Student: The target is the C-terminal domain-containing protein of the bacterial flagellar motor switch, FliG, and the binder is an antibody Fv.

Target: MTKEVRMPLKKGPKAAADLLANLPASARDKVIDEMRKQNPEMTEALLKMMITIEDLQFITPKMLQELLREIDLTDLAKSLRIASAELKNFLFKNISNTIKKDIEDILLGPPLPVNKVQEAQERIMVVVRKKVEKGELIITRGKDEYV

Starting antibody: VH: EVKLEESGGGLVQPGGSMKLSCAASGFTFSEAESDWVRQSPEKGLEWVAEIEPGSPDGAIHYAESVKGRFTVSRDDSKSSVYLQMNSLRAEDTGIYYCSGLLSKYWGQGTLVTVSA VL: QVVLTQSPGIMSASPGEKVTITCSASSSVRSMYWFQQKPGTSPKLWIYSTSKLLSGVPARFRGSGSGTSYSLTISRMEAEDAATYYCQQKHDEPNTFGGGTKLEIK

Folding the sequences together gives this model.
């Protein structure tokens, strides 16, 4: 508990986020807690850079509705081509039938290169990170624990 | 290459029960919407149930004509969905298709005959 | 419940002839899907999102329409186009199909 945690922040916040993402969850949580004690503002900025499209399954349906008004539905549909089943389930459960059918029609289109899917995901994530920074979107990563 | 295969059809008396299976290869039912659809000379193509994507839970939606009598279940470890049909009626007679990936792929169908 | 009425129920066309099959909805829908089925085979998705051809569908096919009025058109009938065509809406549950149009070659 007395050992200071060292992060390679000299290589930039993205490199630090990548290193944290590669840690086991318990070790990552410890490192984040120690970093938060040392520099809370830098730590929160770093955590926002760790946000991925998969984290959208951890927002409220109301926040999802607000997000949908600011993103391109085509980009969302393209992003789902490589999305987890969990993210797909969350989105389809919480969107109108009209939006669901529009997404499905886009998915019936021709295959896309992975880099085009990734570009669509990144366009969405720019909006998401802004909303998280403003406090308009809150990501709550729950665990399957009963305490 | 996506393949769907239905099985379990046959002859059954009114009021009886039957379970149909649909085995998939080349995709999983968590990837996209899939459906049970039946076909008869009297009614043509008739949607029976929708299986939404997602795991472990995809919501199941039923046609009103079968609600309460038919139940869909999914077993992702076997890449299969099932249609449990209870309280069968003559009007349930038809070829039952499993379709997947937003109706892009269809199995060959399995015949269900409900006859006294 | 959206009822889809296809017209005509059955028709014949000579090779090279233009064919139009209609699908009328009892209330407005956002788009229409079309399936082709040949005897002894399963239905095949043919046209989605009203006007988009599924990969492998010949370019002579066209889908069009909006609201309550939709159509499938074949610019030049080929013998292989003889089949039954079904429209489907997915706008309102229950998803419903039209009664089918049987297209025969003369």
């Amino acid at each position: 508990m007395t050992k200071e945690v060292r992060m390679p922040l000299k290589k930039g916040p993205k490199a630090a986020a990548d290193l944290l993402a590669n840690l086991p969850a318990s070790a990552r949580d410890k490192v984040i807690d120690e970093m938060r004690k040392q520099n809370p503002e830098m730590t929160e900025a770093l955590l926002k850079m760790m946000i991925t499209i998969e984290d959208l399954q951890f927002i409220t349906p109301k926040m999802l509705q607000e997000l949908l008004r600011e993103i391109d539905l085509t980009d969302l549909a393209k992003s789902l081509r490589i999305a987890s089943a969990e993210l797909k389930n969350f989105l389809f459960k919480n969107i109108s039938n009209t939006i669901k059918k529009d997404i499905e029609d886009i998915l019936l289109g021709p295959p896309l290169p992975v880099n085009k899917v990734q570009e669509a995901q990144e366009r969405i994530m720019v909006v998401v990170r802004k909303k998280v920074e403003k406090g308009e979107l809150i990501i709550t990563r729950g665990k399957d624990e009963y305490v | 290459e996506v393949k769907l295969e239905e099985s379990g059809g046959g002859l059954v008396q009114p009021g009886g029960s039957m379970k149909l299976s649909c085995a998939a290869s080349g995709f999983t039912f968590s990837e996209a919407e899939s459906d049970w659809v039946r076909q008869s000379p009297e009614k043509g193509l008739e949607w029976v149930a929708e299986i939404e994507p997602g795991s472990p839970d995809g919501a199941i939606h039923y046609a009103e004509s079968v609600k309460g009598r038919f139940t869909v279940s999914r077993d992702d470890s076997k890449s299969s969905v099932y249609l449990q049909m209870n309280s069968l009626r003559a009007e349930d007679t038809g070829i039952y298709y499993c379709s997947g990936l937003l109706s892009k792929y269809w199995g060959q169908g399995t015949l269900v005959t409900v006859s006294a | 419940q959206v009822v889809l009425t296809q017209s005509p129920g059955i028709m014949s066309a000579s090779p090279g002839e233009k064919v139009t099959i209609t699908c009328s909805a009892s209330s407005s829908v956002r788009s229409m899907y079309w399936f082709q089925q040949k005897p002894g085979t399963s239905p095949k998705l043919w046209i989605y999102s009203t006007s988009k051809l599924l990969s492998g569908v010949p370019a002579r096919f066209r889908g069009s329409g909006s609201g309550t009025s939709y159509s499938l058109t074949i610019s030049r009938m080929e013998a292989e186009d003889a089949a039954t065509y079904y429209c489907q809406q997915k706008h309102d549950e229950p998803n419903t199909f039209g009664g089918g149009t049987k297209l025969e070659i003369k």

Where is the site?

Tutor: It spans helical residues from target Ala85 to Leu108 and the loop just beyond. Numbering runs sequentially along each chain, not by an antibody scheme. All structures and binding effects here are computed predictions, not measurements.

Student: How would you describe the impact of tyrosine in place of light-chain Lys90?

Tutor: Strongly negative, most likely. This CDR-L3 lysine rests against target Lys101, whereas the tyrosine variant has no reliable pose. The ring may be too bulky here.

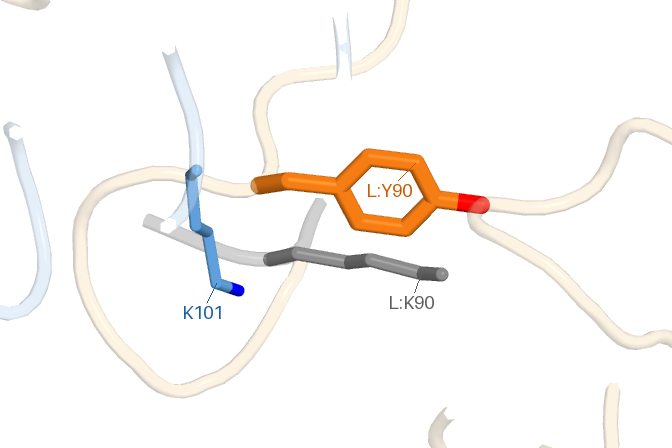
Tyrosine in place of light-chain Lys90 near target Lys101, with the old side chain gray, the new one orange and target residues blue. The close-ups each come from a single predicted structure, whose polar contacts are dashed; the description keeps to bonds found in a majority of the models.

Student: Suppose we introduce tryptophan in place of light-chain Tyr33. What happens?

Tutor: Predicted binding drops sharply. The CDR-L1 tyrosine lies against target Asp105 and hydrogen-bonds to it. With tryptophan, no convincing complex emerges, perhaps because the larger ring cannot fit.

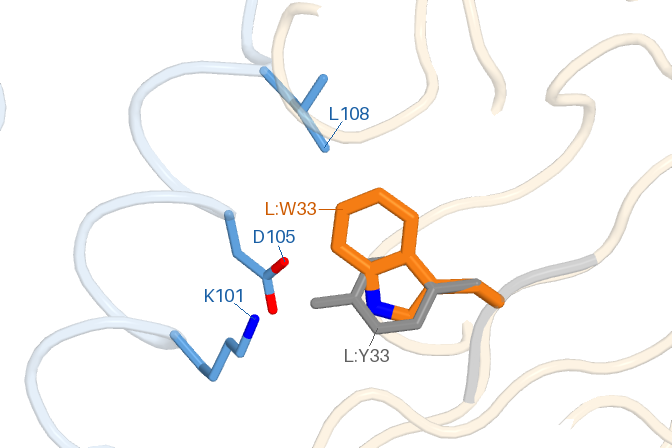
Tryptophan in place of light-chain Tyr33, overlaid on the parent pose, with target Lys101, Asp105 and Leu108.

Student: Would isoleucine in place of light-chain Lys90 hurt binding?

Tutor: No, it should help greatly, and this becomes the parent sequence. Where lysine leans on target Lys101, isoleucine makes a backbone hydrogen bond to it. The pose shifts too: heavy-chain Glu31 gains a salt bridge to target Lys88, while heavy-chain Glu50 trades its bridge to target Lys100 for a hydrogen bond to Asn97. Removing a positive charge beside Lys101 plausibly helps, but tyrosine also does that, so shape probably matters as well.

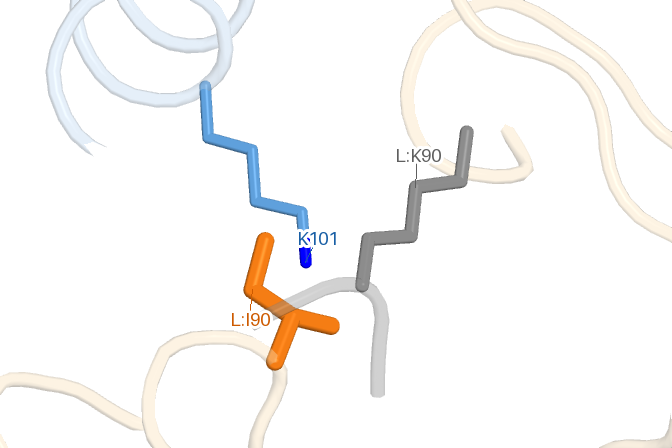
Isoleucine in place of light-chain Lys90, with target Lys101.

Student: Characterise the outcome of serine in place of heavy-chain Glu33.

Tutor: Improved predicted binding, so we carry it forward. The CDR-H1 glutamate presses its negative charge against target Glu104. Serine keeps the backbone hydrogen bond to Glu104 and adds another hydrogen bond, apparently turning repulsion into a favorable contact.

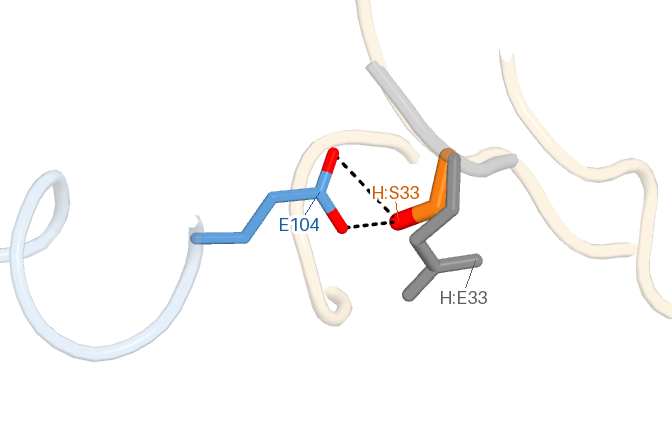
Serine in place of heavy-chain Glu33, with target Glu104.

Student: Claim: with proline in place of light-chain Tyr33, the variant and the parent sequence bind about equally. True or false?

Tutor: True, as modelled, so we keep tyrosine. Proline gives up the hydrogen bond to target Asp105, while heavy-chain Leu102 gains contact with target Lys101. That bond seems dispensable, which suggests tryptophan's problem is bulk.

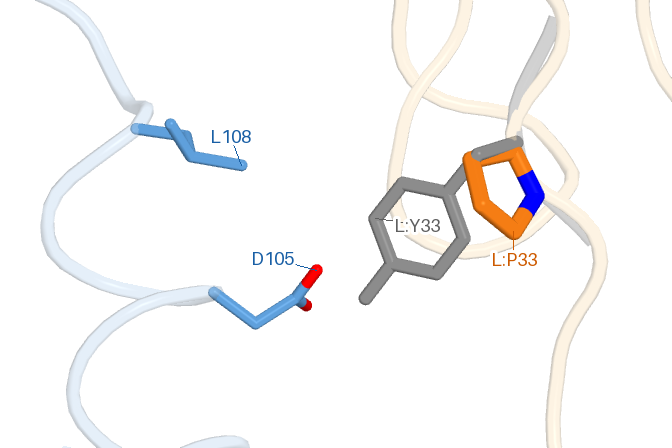
Proline in place of light-chain Tyr33, with target Asp105 and Leu108.

Student: What is the impact of aspartate in place of heavy-chain Glu31?

Tutor: Negligible, most likely, and glutamate stays. Both acids sit against target Lys88 and form a salt bridge with it, so this CDR-H1 position appears to tolerate a shorter reach.

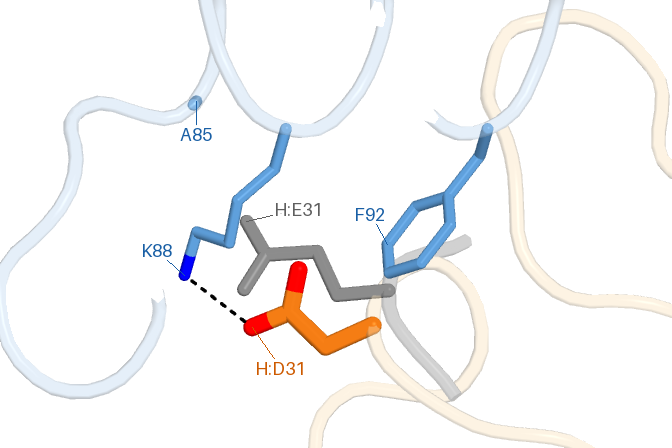
Aspartate in place of heavy-chain Glu31, with target Ala85, Lys88 and Phe92.

Student: What happens if we introduce isoleucine in place of heavy-chain Ser33?

Tutor: Computed binding decreases steeply. Serine's hydrogen bonds to target Glu104 disappear, and isoleucine finds no lasting contact. A branched, nonpolar side chain seems a poor partner for that carboxylate.

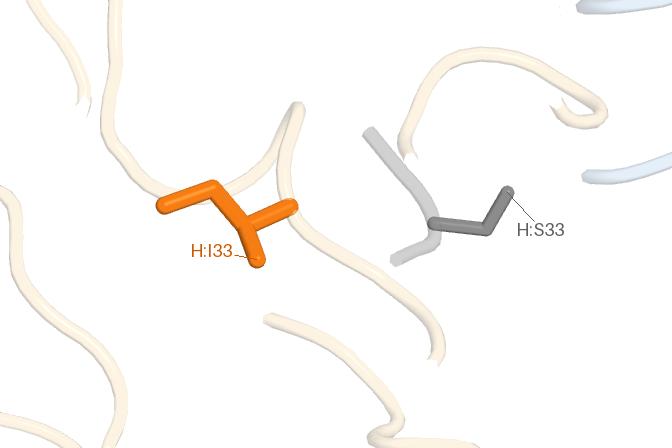
Isoleucine in place of heavy-chain Ser33, with the parent overlaid on the new pose and no target residue close enough to draw.

Student: Would lysine in place of light-chain Ser31 hurt?

Tutor: No, likely no real effect, so serine remains. It makes no stable target contact from CDR-L1, while lysine forms salt bridges with target Asp102 and Asp105. The contacts alone don't explain why this brings no gain.

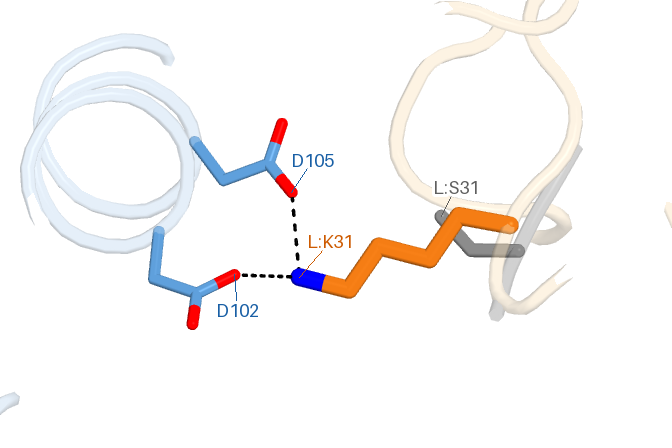
Lysine in place of light-chain Ser31, with target Asp102 and Asp105.

Student: How would you characterise phenylalanine in place of heavy-chain Leu101?

Tutor: Essentially unchanged predicted binding, and leucine is retained. This CDR-H3 leucine touches target Glu104 and Leu108. Phenylalanine does the same and also reaches target Leu107, so there seems to be room for a ring but little reward.

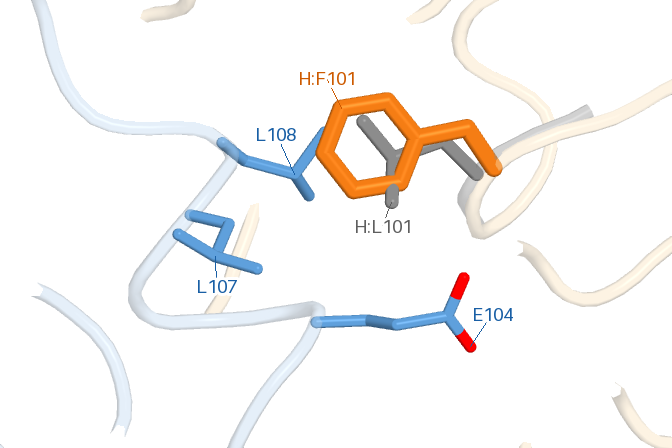
Phenylalanine in place of heavy-chain Leu101, with target Glu104, Leu107 and Leu108.

Student: True or false: leucine in place of heavy-chain Glu31 leaves binding about equal?

Tutor: False; the variant is predicted to bind far worse. Leucine nestles against target Leu80, Lys88, Phe92 and Leu107 but cannot make the salt bridge to Lys88. Elsewhere, hydrogen bonds rearrange, and light-chain Tyr48 loses its bond to the backbone of target Gly109. Since aspartate is tolerated, negative charge appears to matter more here than hydrophobic contact.

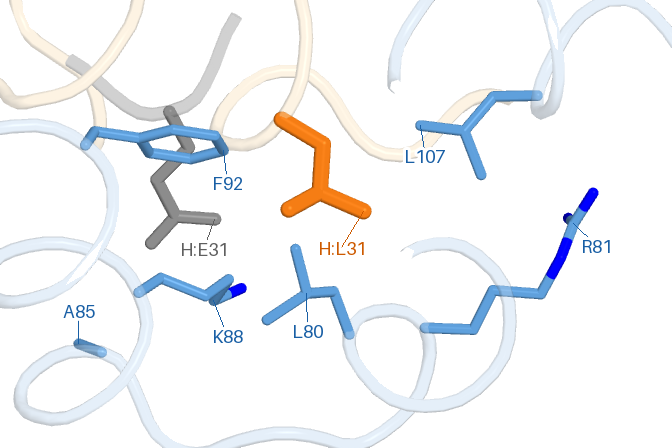
Leucine in place of heavy-chain Glu31, with target residues including Leu80, Lys88, Phe92 and Leu107.

Student: How would you describe the impact of lysine in place of heavy-chain Leu102?

Tutor: Very negative, most likely. The CDR-H3 leucine fits against target Glu104, Asp105 and Leu108. Lysine keeps those contacts, bridges to Asp105 and hydrogen-bonds to the backbone of target Lys101. However, heavy-chain Glu50 loses its links to target Asn97 and Lys101. Burying a charge may cost more than the new bonds repay.

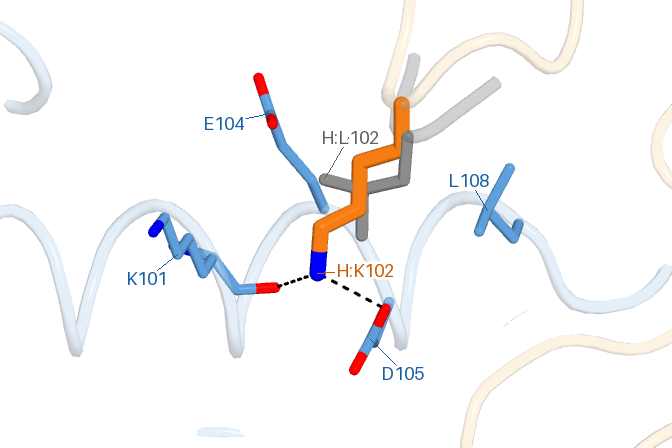
Lysine in place of heavy-chain Leu102, with target Lys101, Glu104, Asp105 and Leu108.

Student: Suppose we put tryptophan in place of heavy-chain Leu102. What happens?

Tutor: Expected binding falls a long way. Leucine's fit against target Glu104, Asp105 and Leu108 gives way to no dependable pose. Taken with lysine, this suggests a snug space suited to a modest nonpolar side chain.

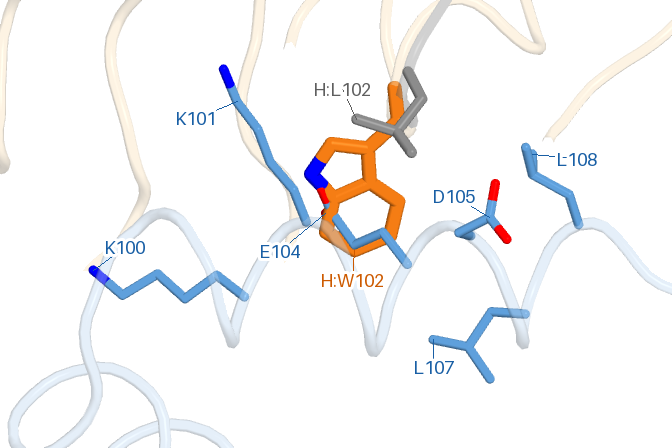
Tryptophan in place of heavy-chain Leu102, overlaid on the parent pose, with target residues including Glu104, Asp105 and Leu108.

Student: Would aspartate in place of heavy-chain Glu50 hurt?

Tutor: No, the predicted effect is negligible, and we keep glutamate. From CDR-H2 it hydrogen-bonds to target Asn97 and bridges to Lys101. The shorter aspartate holds neither contact, though heavy-chain Pro53 gains a backbone hydrogen bond to target Lys100. Glu50's bonds therefore look expendable, and their loss alone probably doesn't explain the round with heavy-chain Lys102.

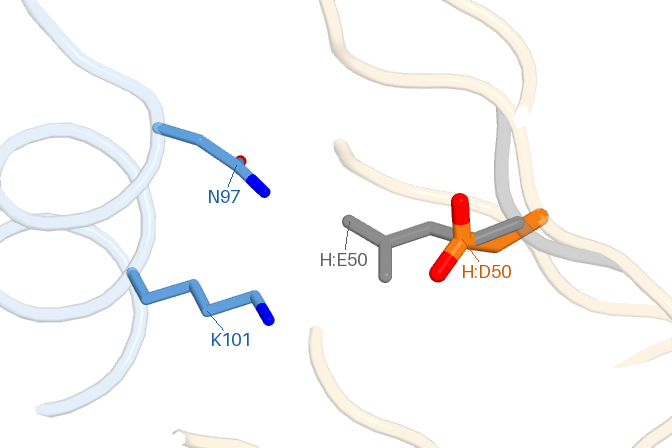
Aspartate in place of heavy-chain Glu50, with target Asn97 and Lys101.

Student: Characterise the outcome of tryptophan in place of heavy-chain Pro53.

Tutor: Impaired binding, by prediction. The CDR-H2 proline rests on target Phe92 and Lys100. Tryptophan extends that contact to target Ile103, Glu104 and Leu107 and adds a backbone hydrogen bond to Lys100, but heavy-chain Ser55 loses its backbone bond to target Asn89. Proline may hold the loop in a useful shape.

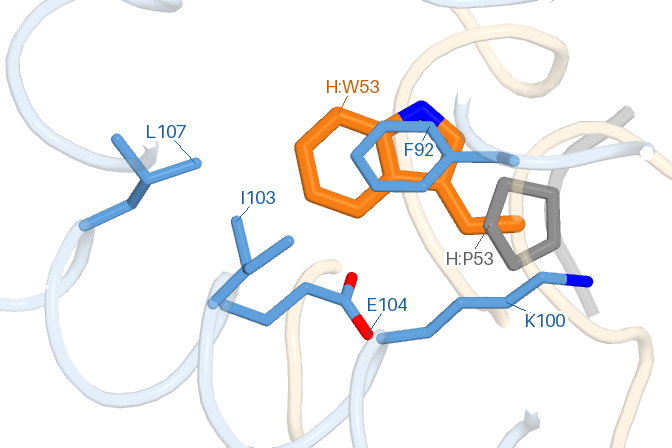
Tryptophan in place of heavy-chain Pro53, with target Phe92, Lys100, Ile103, Glu104 and Leu107.

Student: Claim: arginine in place of heavy-chain Lys104 binds about as well as the parent sequence. True or false?

Tutor: True, according to the prediction, so lysine stays. Either side chain lies against target Leu108 from CDR-H3, presumably through its hydrocarbon stem.

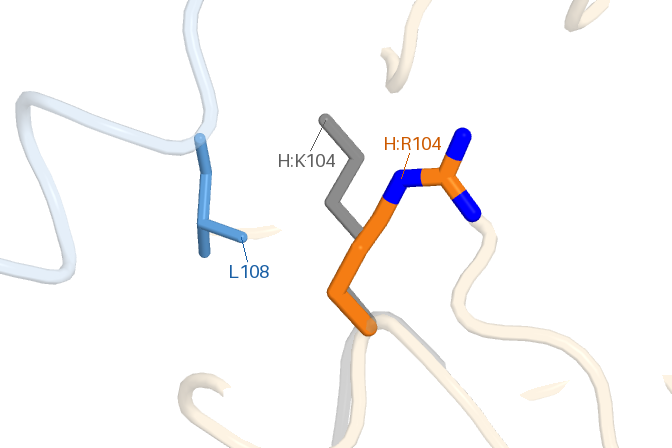
Arginine in place of heavy-chain Lys104, with target Leu108.

Student: Which design is best overall?

Tutor: The one with isoleucine in place of light-chain Lys90 and serine in place of heavy-chain Glu33. It is predicted to bind far better than the start, with moderate confidence in the modelled interface.

Final antibody: VH: EVKLEESGGGLVQPGGSMKLSCAASGFTFSEASSDWVRQSPEKGLEWVAEIEPGSPDGAIHYAESVKGRFTVSRDDSKSSVYLQMNSLRAEDTGIYYCSGLLSKYWGQGTLVTVSA VL: QVVLTQSPGIMSASPGEKVTITCSASSSVRSMYWFQQKPGTSPKLWIYSTSKLLSGVPARFRGSGSGTSYSLTISRMEAEDAATYYCQQIHDEPNTFGGGTKLEIK

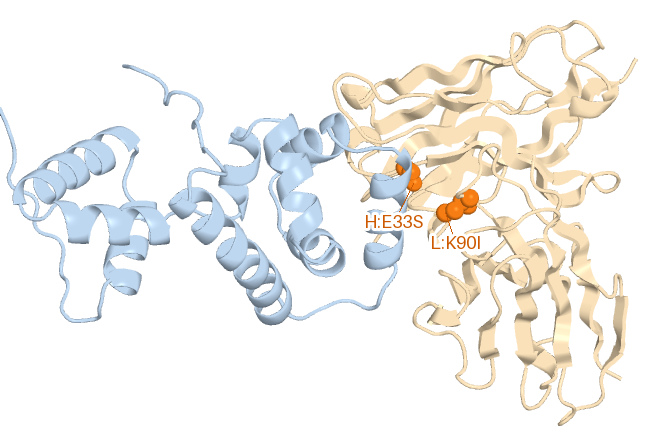
The final complex, with the target pale blue, the binder pale orange and the substituted side chains as orange spheres.

Student: So what does this target want from a binder?

Tutor: The predictions favor an acid at heavy-chain 31 facing target Lys88, a small polar serine at heavy-chain 33 facing Glu104, and a compact, uncharged isoleucine at light-chain 90 beside Lys101. They also favor proline at heavy-chain 53 against target Phe92, and leucine at heavy-chain 102 against Leu108. Heavy-chain Leu101 and light-chain Leu45 and Tyr48 help cover that same target leucine, while heavy-chain Glu52 and light-chain Arg30 pair with target Lys100 and Asp102, respectively.

They disfavor large rings at light-chain 33 and 90 or heavy-chain 53 and 102, leucine or isoleucine replacing the polar residues at heavy-chain 31 and 33, and lysine at heavy-chain 102. Extra contacts alone do not reliably improve predicted binding; each side chain needs the size and charge that suit its spot.